The target is a bacterial SinR family protein.

Target sequence: MNTYLISYDMAGGGDYDALHEAIKAYGHWAHITESLFAVKSSLSAKEIRDDIWQYLPSGSRLIIVKSGTESAWSNVICTNEWLKKNL

Starting minibinder sequence: NNEGEDDDDLEDLSPDELARFLARLFRKITRELRREGRKASKKQRRIFIAMMREILDSYGNYFEYADVSEEAADAFYNAANELSEALRALEQ

A model of the two together, with the target as the first chain:
């Protein structure tokens, strides 16, 4: 499994609860900042993009980035330990 | 409502058993925080949040090294991340 960062800007009229439930359905997730999540998945970035894009209204922005080898964070929403293990 | 927690010694639980137990405990705490957490004073909330973050950190460190199955670790981290969301919301 790989770790993917999911960053979005939701255009007006979007359903944040539905989007968040779709991301959390991946089973391995962290809510890092307001509009940044991470997931672990065996899917490709393209497959995750296609899956998540369905929950974003017209005018939204989305990027999926595979996690690299170096990271740092401060004052995030999720547990530090999830990021230490998976990011 | 008592979730039928056995009065087990936590030191005797396998890593998988402990992870699943903590996941259920954290979900219960999260529900109560979301319902009633704002009834506490700002000072009481800050003290509780700090204590809970220390507990999350301690068990998160334990599970980094424990021989825990992927399924049990998922249950733990999902519940821990939900609780961390609730603690952040209560802080505001």
């Amino acid at each position: 499994m790989n770790t993917y960062l999911i960053s979005y800007d939701m255009a007006g009229g979007g359903d944040y609860d539905a989007l968040h439930e779709a991301i959390k359905a991946y089973g391995h997730w962290a809510h890092i900042t307001e509009s940044l999540f991470a997931v672990k998945s065996s899917l490709s970035a393209k497959e995750i993009r296609d899956d998540i894009w369905q929950y974003l209204p017209s005018g939204s922005r989305l990027i999926i980035v595979k996690s690299g080898t170096e990271s740092a964070w401060s004052n995030v929403i999720c547990t530090n330990e999830w990021l230490k293990k998976n990011l | 409502n008592n979730e039928g927690e056995d009065d087990d010694d936590l030191e005797d639980l396998s890593p998988d058993e402990l992870a699943r137990f903590l996941a259920r405990l954290f979900r219960k705490i999260t529900r109560e925080l979301r319902r009633e957490g704002r009834k506490a004073s700002k000072k009481q909330r800050r003290i509780f949040i700090a204590m809970m973050r220390e507990i999350l950190d301690s068990y998160g460190n334990y599970f980094e090294y424990a021989d825990v199955s992927e399924e049990a670790a998922d249950a733990f981290y999902n519940a821990a991340n939900e609780l961390s969301e609730a603690l952040r919301a209560l802080e505001q």

All structures and binding outcomes here are computed predictions, with no experimental measurement behind them.

## Step 1: positions 60, 65 and 81

The binder takes G to A at position 60 and Y to F at position 65, in helix 2, and N to E at position 81, in helix 3. The starting design has no reliable placement on the target, so the old contacts are unknown. The predicted binding outlook is negative. The variant cannot be placed either, leaving the decline unexplained, and the starting design stays.

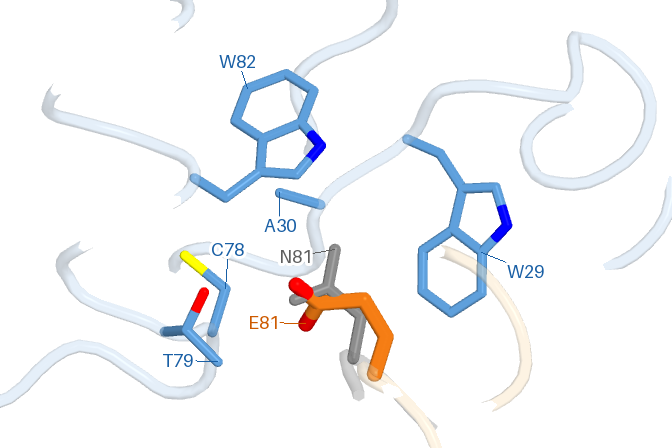
N to E at position 81 near target W29, T79 and W82, with the old side chain gray, the new one orange and target residues blue. The close-ups each come from a single predicted structure, whose polar contacts are dashed; some don't hold up in repeat predictions, and the text doesn't count them.

## Step 2: positions 57 and 88

The mutations are D to E at position 57, in helix 2, and R to W at position 88, in helix 3, again with no known prior contacts. In this variant, predicted recognition of the target is better, and both are kept. A definite pose emerges: binder W88 rests against target E34 and I77, while binder E57 lies near the like-charged target E81. The indole may help by covering nonpolar I77, though neither mutation is tested alone here.

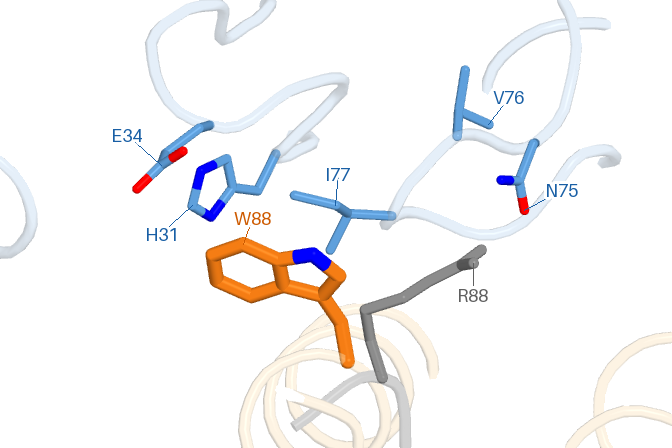
R to W at position 88, near target H31, E34 and I77.

## Step 3: position 85

E to K at position 85 replaces a helix 3 glutamate that forms a salt bridge with target K24, hydrogen-bonds to target H31 and packs against H31 and I77. The variant is predicted to associate far less readily than the best design so far and is dropped. It has no dependable pose, plausibly because attraction to K24 becomes repulsion.

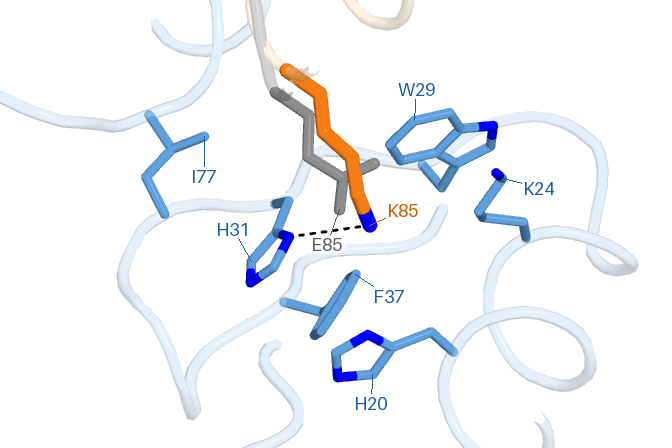
E to K at position 85, near target K24, H31 and I77.

## Step 4: position 85

E to Q at position 85 neutralizes the same partner of target K24 and H31. Swapping in glutamine is expected to leave a weaker binder, so glutamate stays. The pose becomes uncertain. Because glutamine keeps similar size and can still hydrogen-bond, the negative charge itself seems to matter.

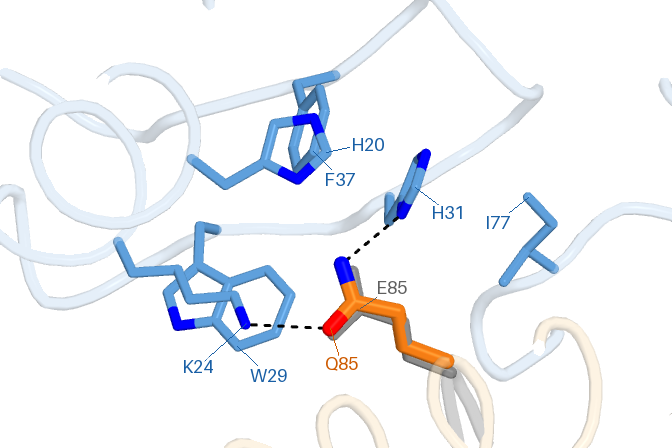
E to Q at position 85, near target K24, W29 and H31.

## Step 5: positions 57, 82 and 88

This step combines E to Y at position 57, E to F at position 82 and W to R at position 88. Binder E57 sits near target E81, and binder W88 covers target E34 and I77. Binder E82, in helix 3, pairs with target K24 and touches target W29. In brief, the prediction is far worse, and the set is discarded. No clear pose remains, perhaps because a salt bridge and aromatic packing disappear together.

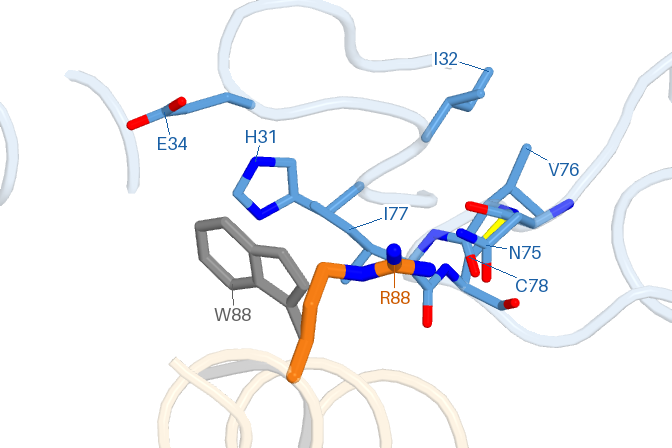
W to R at position 88, overlaid on the earlier pose near target E34 and I77.

## Step 6: position 84

S to Q at position 84 enlarges a helix 3 residue that hydrogen-bonds to the backbone of target I77 and touches target C78. When this is modeled, the complex is destabilized, so serine stays. The variant lacks a settled pose; glutamine may be too long for a spot so near the target backbone.

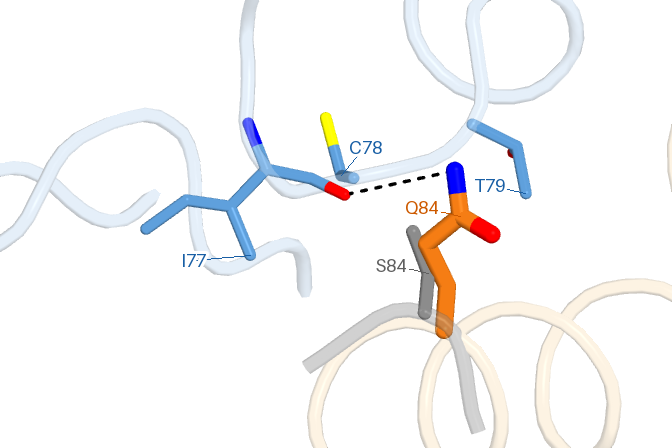
S to Q at position 84, near target I77, C78 and T79.

## Step 7: positions 34 and 85

R to W at position 34, in helix 1, accompanies E to Y at position 85. Both old residues lie near target K24, the arginine as a like charge and the glutamate as a salt-bridge partner. The computed outlook is strongly negative, and neither is kept. The binder cannot be placed reliably. Losing its E85 carboxylate may outweigh any relief of repulsion, though the effects are not separated.

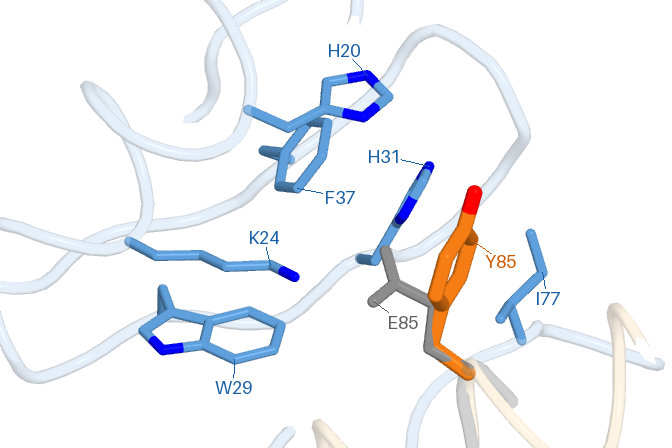
E to Y at position 85, near target K24, H31 and I77.

## Step 8: positions 68, 81 and 88

The mutations are V to I at position 68, N to Q at position 81 and W to R at position 88. Binder V68, in a loop, has no lasting contact, and binder W88 meets target E34 and I77. Binder N81 hydrogen-bonds to the target backbone at W29 and T79 and to the T79 side chain, and lies against target W29 and W82. Predicted recognition is poorer, and the step 2 design stays. The pose is unresolved, with the changes at 81 and 88 the likelier causes.

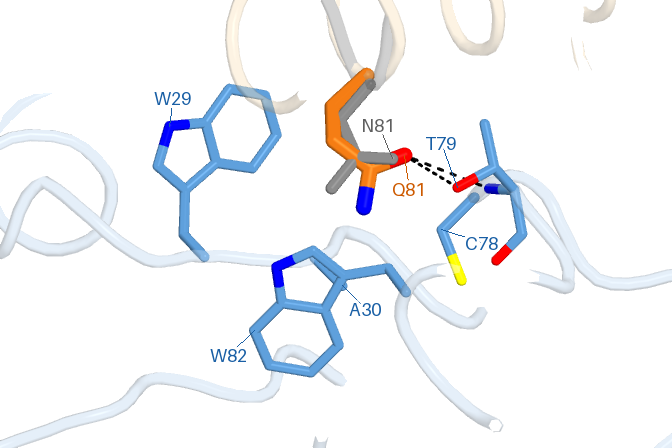
N to Q at position 81, near target W29, T79 and W82.

## Step 9: position 81

N to E at position 81 now comes alone, replacing the asparagine held among target W29, T79 and W82. The variant is predicted to associate far more readily and becomes the best design so far. Binder E81 packs against all three and hydrogen-bonds to the backbone and side chain of T79. Binder E57 gains packing against target E81, while the bond to the target W29 backbone and a salt bridge from binder E64 to target K84 are lost.

A longer side chain ending in a strong hydrogen-bond acceptor may fit the T79 loop better. The same mutation is part of the poorer step 1 variant, so its value apparently depends on the surrounding sequence.

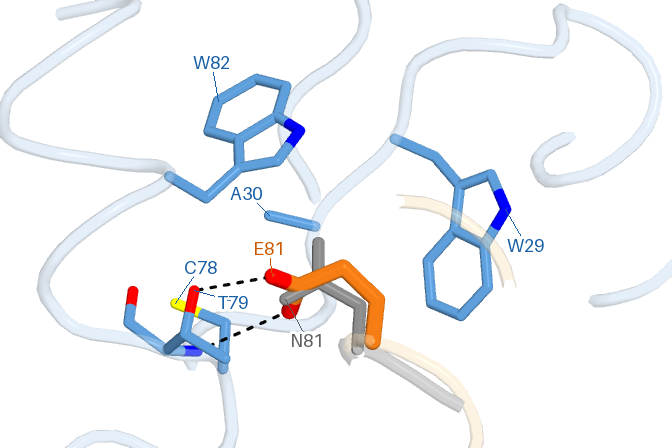
N to E at position 81, near target W29, C78, T79 and W82.

## Step 10: positions 57, 81 and 82

This step makes E to I at position 57, E to Y at position 81 and E to K at position 82. These glutamates respectively contact target E81, the target site around T79, and target K24 and W29. The swaps are expected to leave a much weaker binder and are dropped. The pose changes: binder I57 meets target E21, K24 and A25, binder Y81 meets target M1, K40 and S41, and binder K82 has no stable partner. This packing probably cannot replace the lost polar bonds.

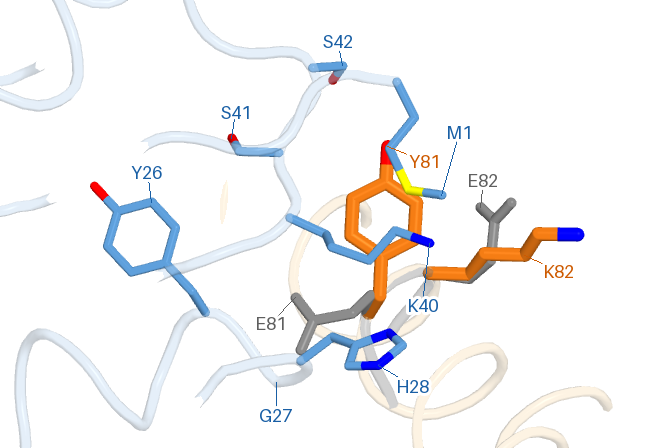
E to Y at position 81 and E to K at position 82 near target M1, K40 and S41, with the old binder overlaid on the new pose.

## Step 11: positions 57, 74 and 82

E to I at position 57 comes with D to E at position 74 and E to F at position 82. Binder D74, in helix 3, hydrogen-bonds to target H28; the two old glutamates touch target E81, K24 and W29. In a word, the prediction is neutral, and the step 9 design stays. The pose differs, with binder I57 against target E21, K24 and A25, binder E74 salt-bridged to target K85, and binder F82 against target M1. New contacts may offset lost ones, so the tie does not show that the original pose tolerates these mutations.

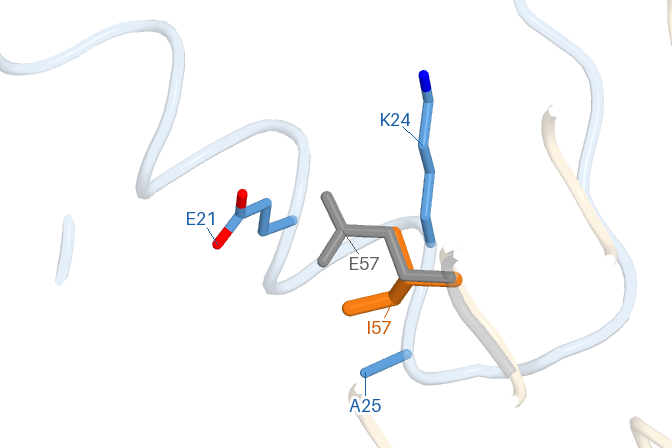
E to I at position 57 near target E21, K24 and A25, with the old binder overlaid on the new pose.

## Step 12: positions 78, 81 and 85

Helix 3 takes N to L at position 78, E to R at position 81 and E to K at position 85. The old residues bond, respectively, to the target's G27 backbone, to its T79, and to its K24 and H31. The modeled complex is greatly destabilized, and the set is rejected. No trustworthy pose results. Leucine's side chain cannot hydrogen-bond, and the charge reversals probably add to the damage.

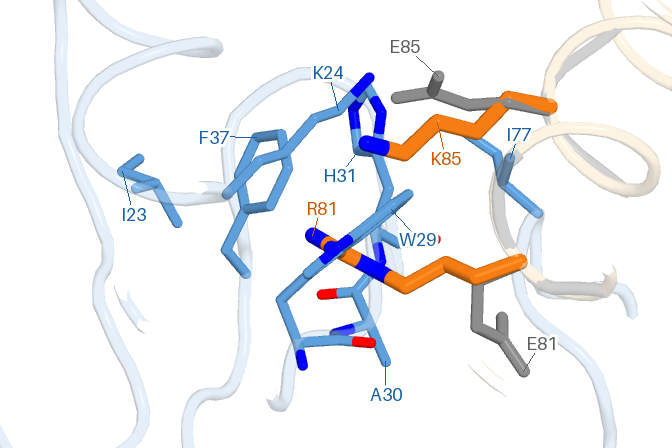
E to R at position 81 and E to K at position 85, overlaid on the earlier pose near target K24, W29 and H31.

## Step 13: positions 57, 81 and 85

E to K at position 57, E to N at position 81 and E to D at position 85 alter partners of target E81, T79 and K24, respectively. The predicted outlook is strongly negative, and none is kept. The placement is uncertain. Undoing step 9 probably costs much, and aspartate may be too short to bridge target K24 and H31.

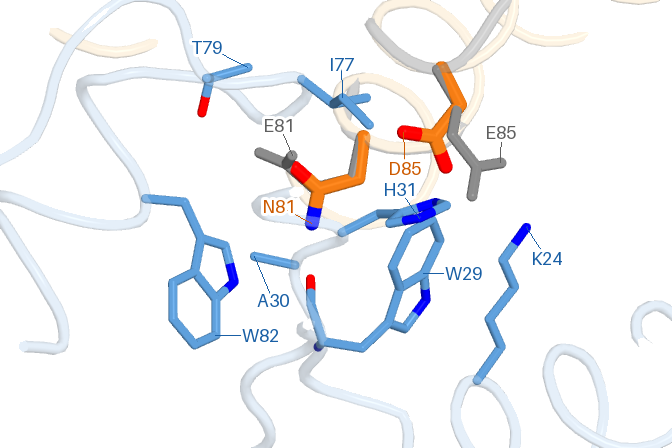
E to N at position 81 and E to D at position 85, overlaid on the earlier pose near target K24, H31 and T79.

## Step 14: position 4

G to D at position 4 changes a residue in the binder's N-terminal loop with no persistent target contact. Predicted recognition is essentially intact, and the mutation is not adopted. Aspartate finds no partner either, which likely explains the tie.

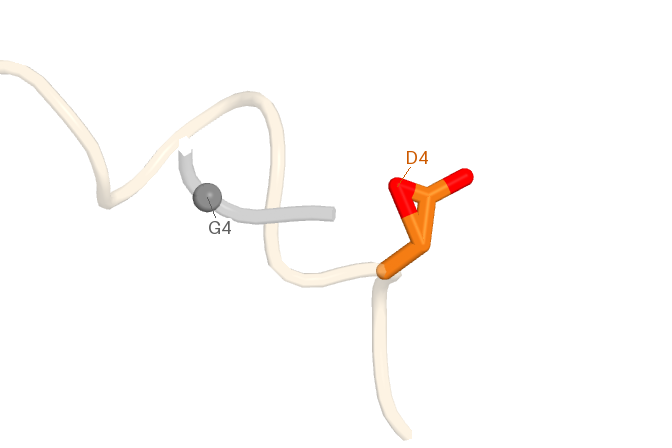
G to D at position 4, with the old binder overlaid on the new pose and no target residue close enough to draw.

## Step 15: positions 2 and 74

N to A at position 2, a loop site with no regular target contact, accompanies D to I at position 74, which replaces the hydrogen-bond partner of target H28. The pair is expected to leave a much weaker binder and is dropped. The pose is undefined. Losing the H28 bond with nothing to compensate may be responsible, but that mutation is not isolated.

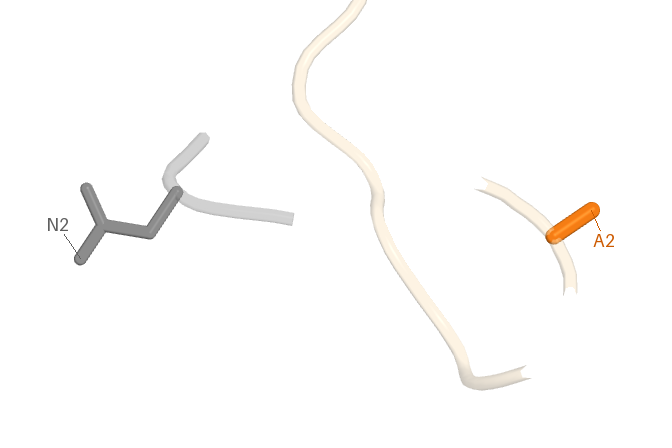
N to A at position 2, overlaid on the earlier pose with no target residue close enough to draw.

## Step 16: positions 57, 81 and 84

E to Y at position 57, E to F at position 81 and S to H at position 84 replace partners of target E81, T79 and the I77 backbone, respectively. Summed up, the prediction is far worse, and all are discarded. No reliable pose forms. Bulky rings at 81 and 84 may crowd the target loop and disrupt hydrogen bonding to it.

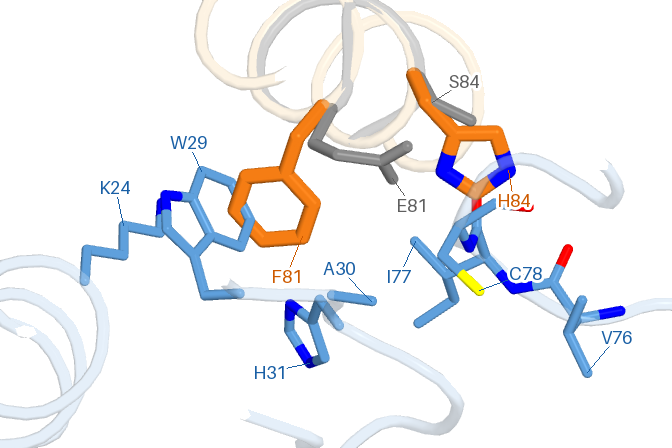
E to F at position 81 and S to H at position 84, overlaid on the earlier pose near target W29, I77 and C78.

## Step 17: positions 81 and 82

E to L at position 81 and E to K at position 82 remove carboxylates bonded to target T79 and K24. When they are modeled, the complex is greatly destabilized, so the step 9 design stays. New contacts cannot be assigned. Leucine cannot reproduce the T79 bonds, and lysine probably repels K24.

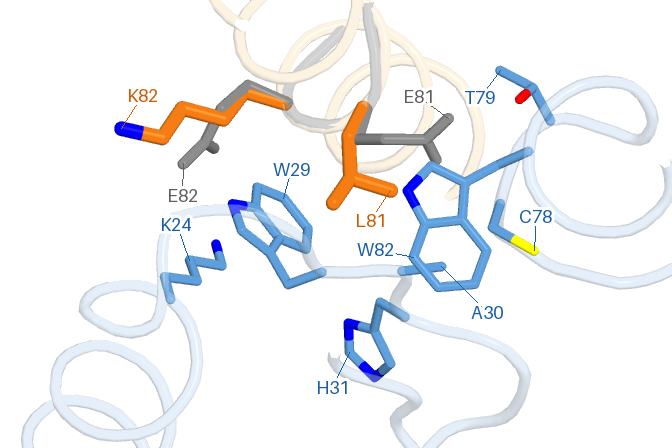
E to L at position 81 and E to K at position 82, overlaid on the earlier pose near target K24, W29 and T79.

## Step 18: positions 60, 73 and 74

The mutations are G to A at position 60, A to E at position 73 and D to I at position 74. Binder G60 only grazes target E81, binder A73 in helix 3 has no consistent partner, and binder D74 bonds to target H28. The variant is predicted to associate more readily, and all three carry forward.

Binder A60 now packs against target E81, binder E73 lies against target K85 and forms a salt bridge, and binder I74 rests on target H28. Binder Y77 also gains contact with target E81 and W82. The added packing and charge pair may compensate for the lost hydrogen bond, which would explain the contrast with step 15, but no single mutation can be credited.

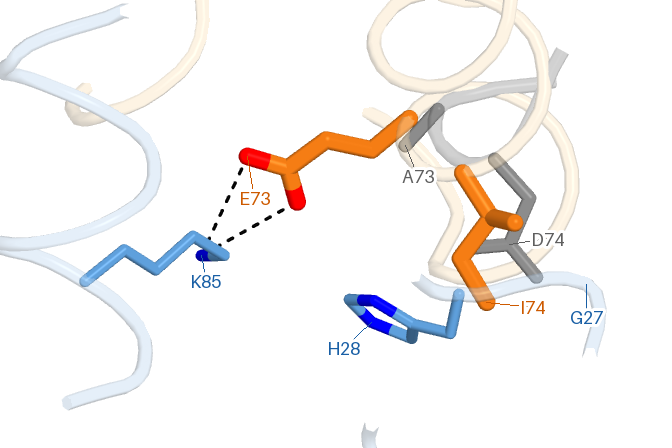
D to I at position 74 and A to E at position 73, near target G27, H28 and K85.

## Step 19: position 57

E to D at position 57 shortens a side chain that packs against target E81 despite their like charges. Swapping in aspartate is expected to leave a weaker binder, so glutamate stays. Binder D57 only brushes target N80 and E81. With charge unchanged, the loss probably reflects reduced reach and packing.

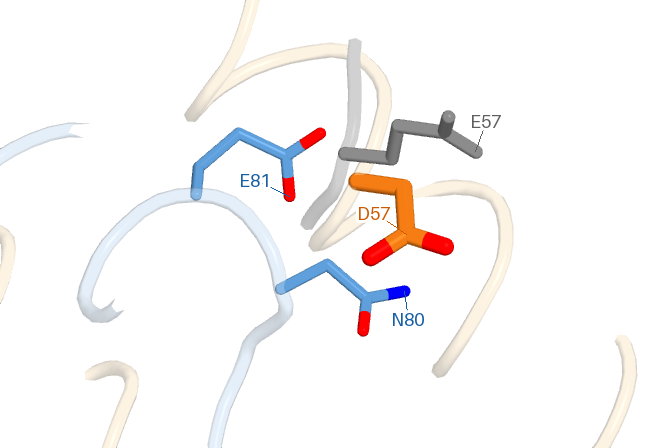
E to D at position 57, near target N80 and E81.

## The final design

The best design overall comes from step 18 and is predicted to bind far better than the start, with a confidently modeled interface. It carries E57 and W88 from step 2, E81 from step 9, and A60, E73 and I74 from step 18.

Final sequence: NNEGEDDDDLEDLSPDELARFLARLFRKITRELRREGRKASKKQRRIFIAMMREILESYANYFEYADVSEEAEIAFYNAAEELSEALWALEQ

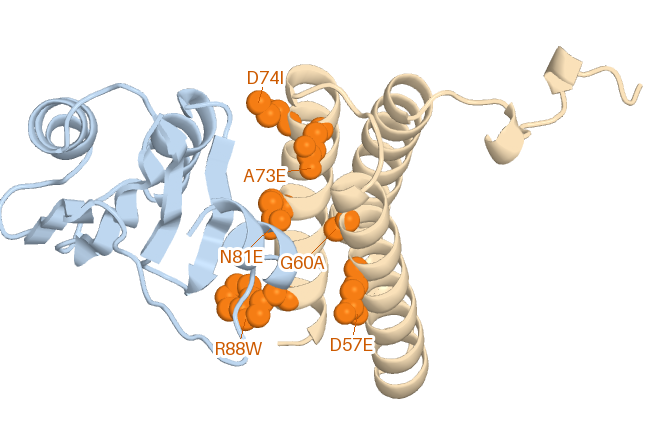
The final complex, with the target pale blue, the binder pale orange and side chains that differ from the start as orange spheres.

## What this target wants

The predictions favor an interface carried by an acidic face of binder helix 3. Single mutations support glutamate at 81, bonding to target T79 beside W29 and W82; glutamate at 85, pairing with target K24 and H31; and a small serine at 84, against the target I77 backbone. On helix 2, position 57 favors glutamate over aspartate.

Combined mutations give less direct support to binder W88 against target I77, binder E82 and E73 opposite target K24 and K85, binder N78 at the target G27 backbone, and binder A60 against target E81. Isoleucine at 74 is favored only in company with binder A60 and E73.

The predictions disfavor removing the negative charge at binder position 85 or enlarging position 84. Variants with positive residues at 81 or 82, hydrophobic residues at 81, or arginine restored at 88 also fare worse, though each carries other mutations.